Substitutions in a minibinder against a putative pre-16S rRNA nuclease

The target is a putative pre-16S rRNA nuclease, or possibly one domain of it: MRKIALDVGDKTIGVAVSDELLLTANGITTISRVGIRKDAGKIMDYIKEYNCDTVVIGLPKKLDGTDSIQTEKVYEFKTMLENKLRSSGMADIAVVFQDERLTTVMAERILIEADLSRKKRKDVIDKQAAVLILQGYLDKLAFERKQQN

The starting minibinder is: NEAAKQYDIRRIKELLRAIEGYIKKYKRGIKETSSKTEKRKYKILRNKMQENYQELADLLAEVEAQ

Computed backbone of the complex, before any changes:
Amino acid sequence: MRKIALDVGDKTIGVAVSDELLLTANGITTISRVGIRKDAGKIMDYIKEYNCDTVVIGLPKKLDGTDSIQTEKVYEFKTMLENKLRSSGMADIAVVFQDERLTTVMAERILIEADLSRKKRKDVIDKQAAVLILQGYLDKLAFERKQQN
Amino acid sequence: NEAAKQYDIRRIKELLRAIEGYIKKYKRGIKETSSKTEKRKYKILRNKMQENYQELADLLAEVEAQ
Repeated sequence: MRKIALDVGDKTIGVAVSDELLLTANGITTISRVGIRKDAGKIMDYIKEYNCDTVVIGLPKKLDGTDSIQTEKVYEFKTMLENKLRSSGMADIAVVFQDERLTTVMAERILIEADLSRKKRKDVIDKQAAVLILQGYLDKLAFERKQQN
Repeated sequence: NEAAKQYDIRRIKELLRAIEGYIKKYKRGIKETSSKTEKRKYKILRNKMQENYQELADLLAEVEAQ
């Protein structure tokens, strides 16, 4: 079964999915957000399409305690997704956080409004951010397997 | 508009720097791993990250030329 990773933002969600060998992370799409319930529904559609058993959500590593808005929005999305998974008979799918490798730029994301004139750039950027979230998770899993076996 | 452009440029550069770290890690894995199977996995990972690097580098050049 595959893993799926999400880079959750205010206006968009970057999406990446692993191969079945859990070796490579591959960018799939960037979702334009329309509302937390519908957004979670779209993610559930990808989980089913790619036969995923784990959702990996990026959590900003260096977000300060005073800048809680982005962290809270990420937690809200995780909670909504877990609720939808549970109510849909998919409660066995794990939802976990992964520290992002990105630093101060992620904190600025909340302060800068996205608009349609820059959508092409955001599609690439958010997709690649999701790829790095997932690749870091996959590399950690591979390391942990070597240490156990 | 210009603030958004500069934010996107900084974000692309941060991603490129992170990808360079992945490429260095996988190149080290290729050099230091004796297992033929593990060495091939590192080569696949390196090649994939080089592709990701190139996509973002091309985007950066396009944005900076505007």

All structures and binding effects here are computed estimates that only experiments could confirm.

The first candidate combines A4E, Y7F and E62D, and predicted affinity is essentially unchanged. On the binder's first helix, Glu4 adds a salt bridge to the target's Arg118, which Ala4 only packs against. Phe7, however, trades Tyr7's packing and hydrogen bond around target Arg109 for contact with Ala107, and binder Arg10 loses its salt bridge to Glu108. Position 62, on the second helix, hardly participates. Gains and losses may cancel, and the starting design remains the reference, the best so far.

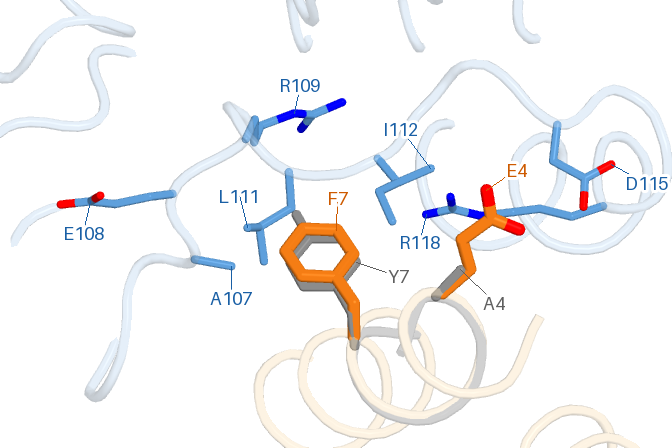
Y7F and A4E near target Ala107, Arg109, Ile112 and Arg118, with old side chains gray, new ones orange and target residues blue. Throughout, dashed lines are the polar contacts of just the one model drawn; the discussion ignores those that don't recur across predictions.

With L45T, K48Y and L59E, all on the second helix, predicted affinity falls sharply. In the reference, Leu45 rests on target Leu23 and Thr24, Lys48 hydrogen-bonds to Asn26, and Leu59 lies against Arg121 and Val124. The candidate cannot be placed reliably on the target, so its contacts are unknown. Replacing the leucines with polar residues plausibly costs hydrophobic packing, but no single substitution can be blamed.

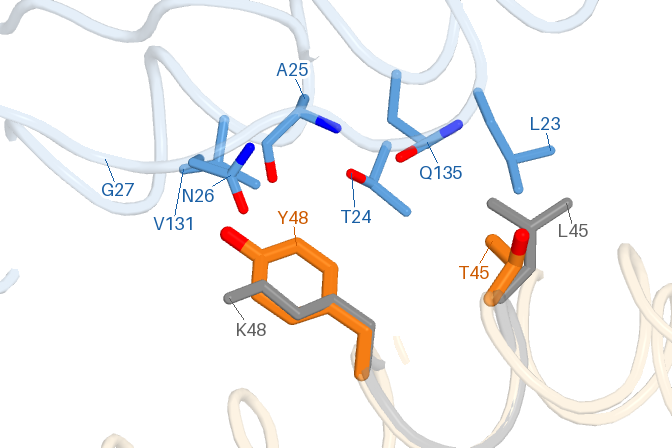
K48Y and L45T overlaid on the reference pose, beside target Leu23, Thr24 and Asn26.

E14K, on the first helix, leaves predicted affinity about level. Glu14 only grazes the target from Leu102 to Val105, and Lys14 only grazes Ala107, so reversing the charge probably has little to disturb.

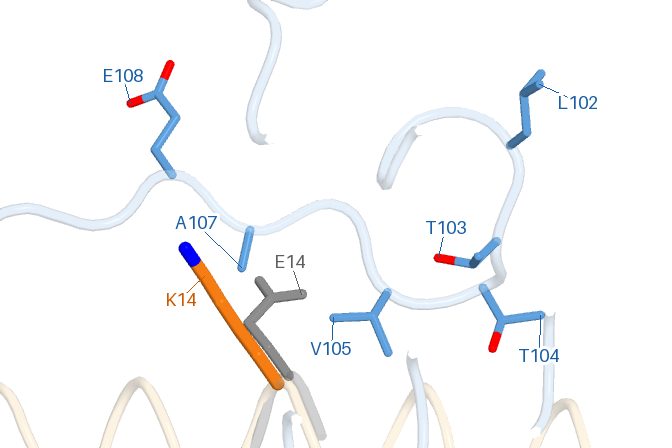
E14K beside target Leu102 to Val105 and Ala107.

Next is E55Q on the second helix, with no real change in predicted affinity. Both side chains pack against target Val124 and hydrogen-bond to Gln128, an interaction that apparently needs no charge.

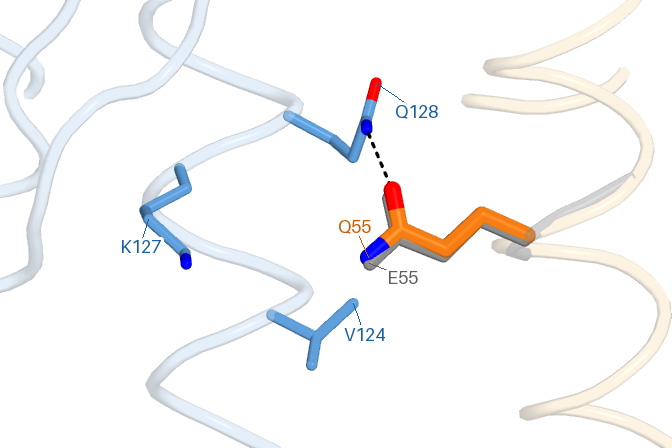
E55Q with target Val124, Lys127 and Gln128.

When E14I, L15M and N52L go in together, predicted affinity falls. Ile14 settles onto target Thr103 and Val105, and Leu52 adds Val131 to Asn52's contact with Gln128. Met15 keeps Ala129 and Leu132 and reaches Gln128, but gives up Leu15's packing on Leu102 and Ile125. That loss could outweigh the new contacts, although the substitutions are not tested separately.

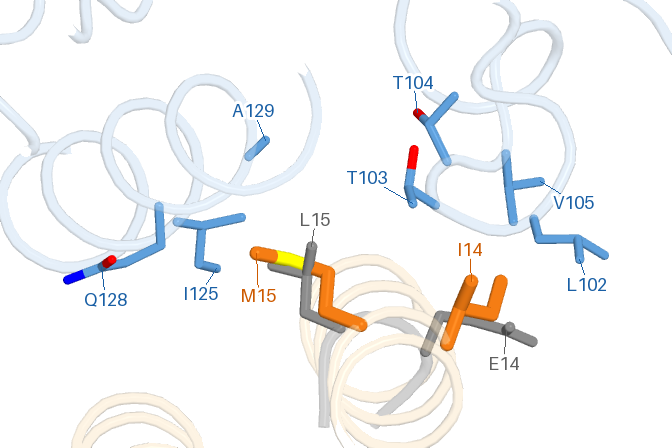
L15M and E14I among target Leu102, Thr103, Val105, Ile125, Gln128 and Ala129.

E14R makes little difference to predicted affinity. Arg14 merely brushes target Thr104 and Met106, remaining as peripheral as the glutamate, while binder Tyr7 slips off Ile112 at no evident cost.

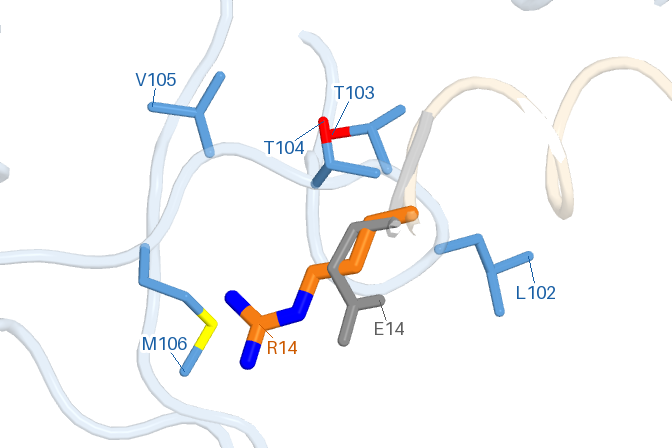
E14R beside target Leu102 to Met106.

Predicted affinity also holds steady with E62T. Glu62 scarcely reaches target Lys120 and threonine makes no lasting contact, so there seems to be little to lose here.

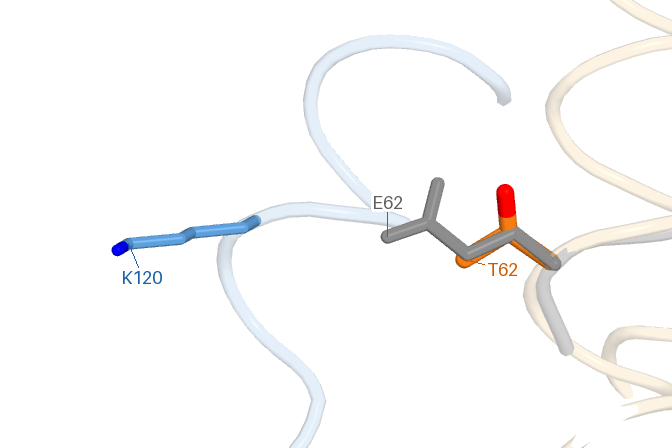
E62T near target Lys120.

L15Y gives about the same predicted affinity as the reference. Tyrosine keeps the leucine's packing on target Ile125, Ala129 and Leu132 but loses Leu102, while binder Arg10 picks up Val105. This hydrophobic patch appears to have room for a ring, though this one brings no advantage.

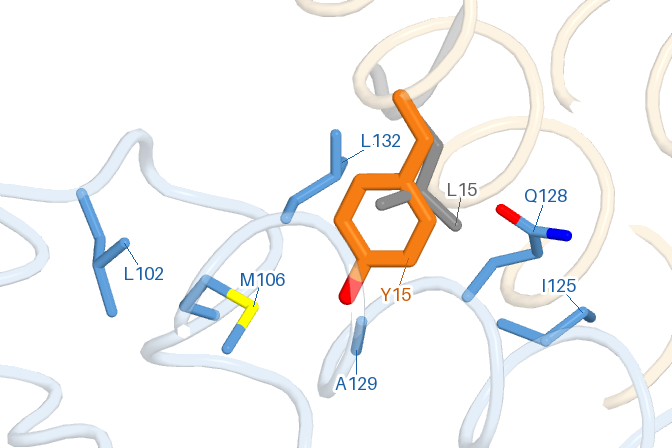
L15Y among target Leu102, Ile125, Ala129 and Leu132.

For E62A, predicted affinity again stays put. Alanine gives up the glutamate's faint contact with target Lys120, reinforcing the impression that this position lies outside the working interface.

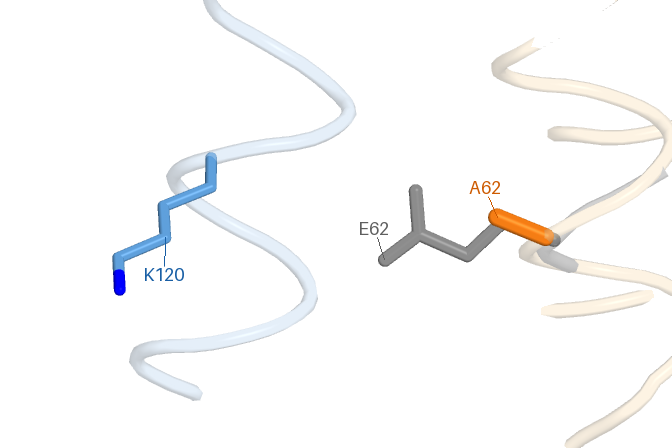
E62A near target Lys120.

E38H, on the second helix, has no appreciable effect on predicted affinity. Glu38's salt bridge to target Lys146 gives way to a glancing histidine contact. The pair may be worth little because water competes well for charges at an interface's edge.

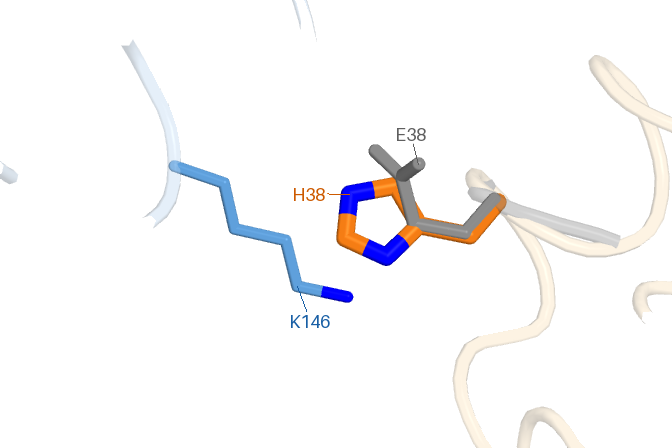
E38H near target Lys146.

Further along that helix, I44Q leaves predicted affinity much as it is. Glutamine preserves the isoleucine's packing on target Leu23 and adds Thr24, while binder Asp8 loses its packing against Arg118. Although polar at the tip, glutamine seems long enough to cover the same surface.

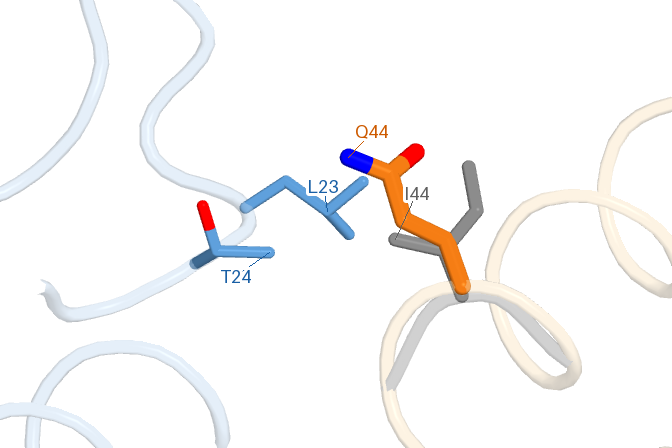
I44Q against target Leu23 and Thr24.

With R11L on the first helix, predicted affinity rises. Arg11 forms salt bridges with the target's Asp7 and Asp126, but also sits close to its positively charged Arg109 and Lys122. Leucine keeps the contact with Ile125 and adds Val105 and Met106. Relieving repulsion and packing against nonpolar side chains probably more than repay the lost salt bridges. This candidate becomes the reference.

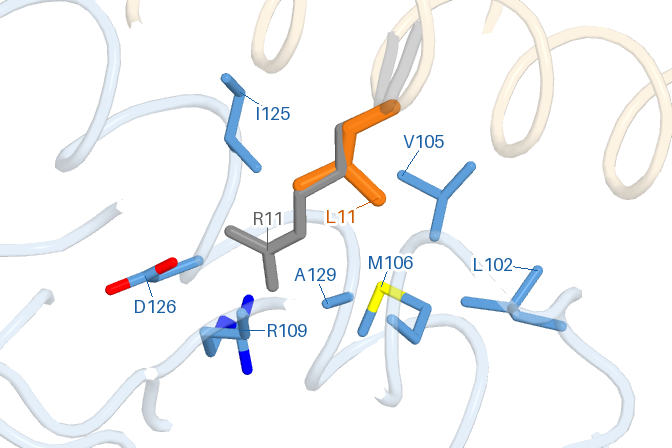
R11L among target Val105, Met106, Arg109, Ile125 and Asp126.

On that background, R10M barely moves predicted affinity. Arg10 packs on target Val105 and pairs with Glu108, whereas methionine has no stable partner. Binder Tyr7 gains a hydrogen bond to the Arg109 backbone, which may compensate, or Arg10 may simply contribute little.

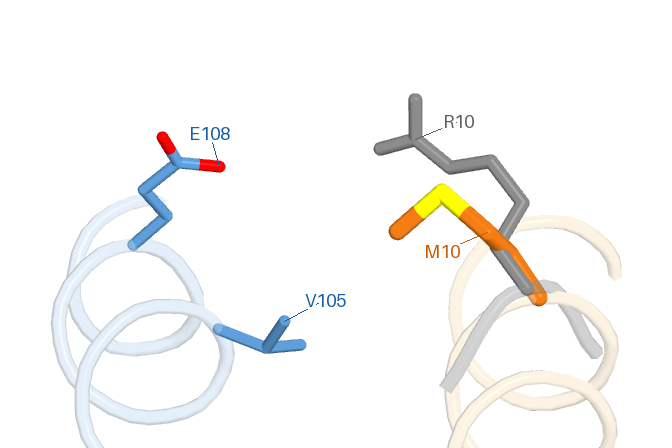
R10M near target Val105 and Glu108.

Y7E comes next, and predicted affinity rises. In the reference, Tyr7 packs on target Val105, Arg109 and Ile112 and hydrogen-bonds to the Val105 backbone. Glu7 instead lies against Arg109 and Ile110, hydrogen-bonding to the latter's backbone. Its neighbors rearrange too: binder Leu11 exchanges Val105 and Met106 for Arg109, Arg10 releases Glu108, and Glu14 forms a salt bridge with target Arg101, although binder Arg17 also approaches that positive charge. An acid may suit this arginine-rich region, but the gain could equally come from the rearrangement. The reference now carries R11L and Y7E.

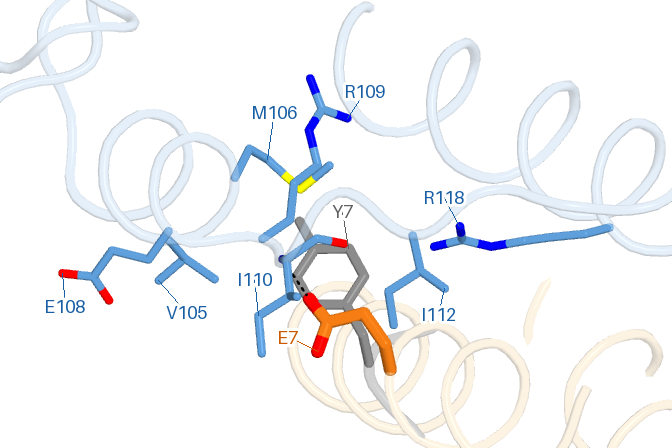
Y7E among target Val105, Arg109, Ile110 and Ile112.

After Y22K, later in the first helix, predicted affinity falls steeply. Tyr22 lies across target Leu132, Gln135 and Gly136 and hydrogen-bonds to the Gly136 backbone. Lysine replaces all this with a salt bridge to Asp139, and binder Met49 also loses Leu132. A flat ring can sit closely over a glycine in a helix, and a flexible charged chain is probably a poor replacement.

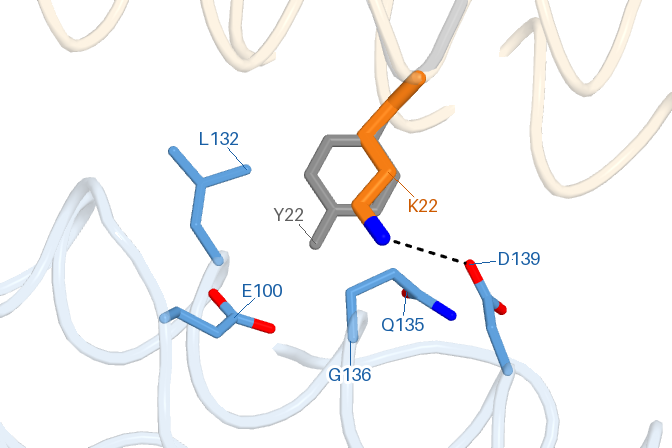
Y22K with target Leu132, Gln135, Gly136 and Asp139.

I44S produces a large fall in predicted affinity. Serine loses the isoleucine's packing on target Leu23 and hardly reaches Thr24, which binder Lys48 now contacts. Far away, Glu7 loses its hold on Arg109 and Ile110, a change the local contacts do not explain. Since glutamine is tolerated here in the starting design, the likely problem is serine's short reach more than its polarity.

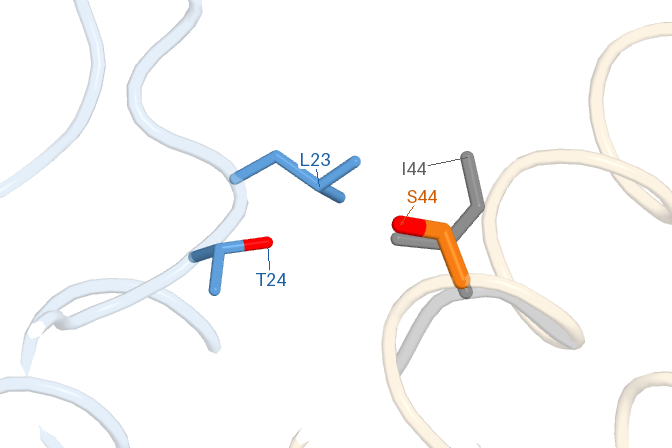
I44S beside target Leu23 and Thr24.

Combining L15F, K41S and Q66N, predicted affinity rises. Phe15 retains the target contacts that Leu15 has in the current reference (Leu102, Ile125, Gln128 and Ala129) and extends to Met106 and Leu132. Ser41, on the second helix, packs on Leu23 as the lysine does, and terminal Asn66 drops a faint contact with Arg121. Binder Ala18 gains Leu102 and Arg17 leaves Arg101, while Asp8 and Glu14 lose their packing on Ile125 and Val105, respectively. Fuller coverage by phenylalanine is a plausible cause, and unlike tyrosine it brings no hydroxyl to the hydrophobic patch, but no candidate isolates it. All three substitutions are kept.

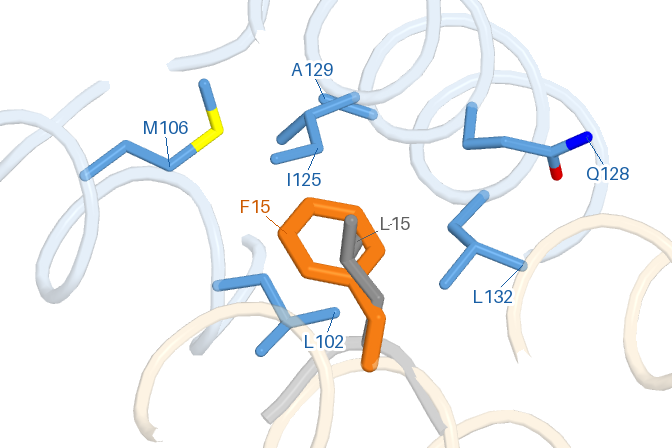
L15F among target Leu102, Met106, Ile125, Gln128, Ala129 and Leu132.

The best design overall carries Y7E, R11L, L15F, K41S and Q66N, with a confidently modeled interface and predicted affinity far above the start: NEAAKQEDIRLIKEFLRAIEGYIKKYKRGIKETSSKTEKRSYKILRNKMQENYQELADLLAEVEAN

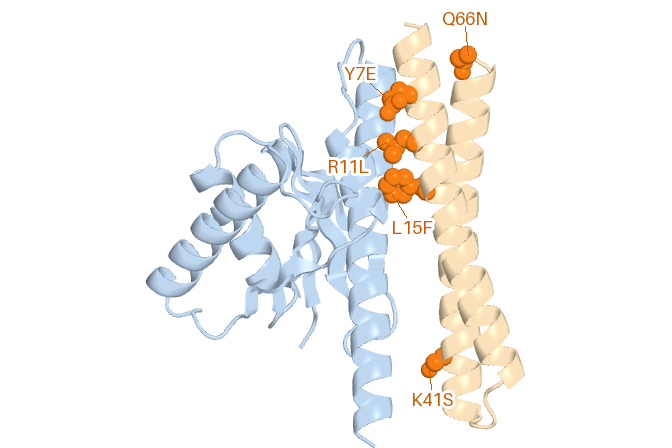
The final complex, with the target pale blue, the binder pale orange and side chains that differ from the start as orange spheres.

For this target, the predictions favor nonpolar coverage of Leu102, Met106, Ile125, Ala129 and Leu132. Leucine at binder position 11 and leucine or an aromatic at 15 provide it, supported by Ile12, Ala18 and Ile19, with phenylalanine at 15 in the best combination. They also favor keeping Tyr22 over target Gly136, and a side chain at 44 long enough to reach Leu23. Leu45, Lys48 and Leu59 are safest retained, though their individual roles are unresolved.

Around the target's arginines, the models favor acids: Glu7 beside Arg109, Asp8 pairing with Arg109, Arg118 and Arg121, and Glu14 with Arg101. Positions 10, 38 and 62 look permissive, and 55 accepts a neutral hydrogen-bonding partner. The predictions argue against arginine at 11, near the target's own positive charges, against shrinking position 44 to serine, and against trading the ring at 22 for a salt bridge.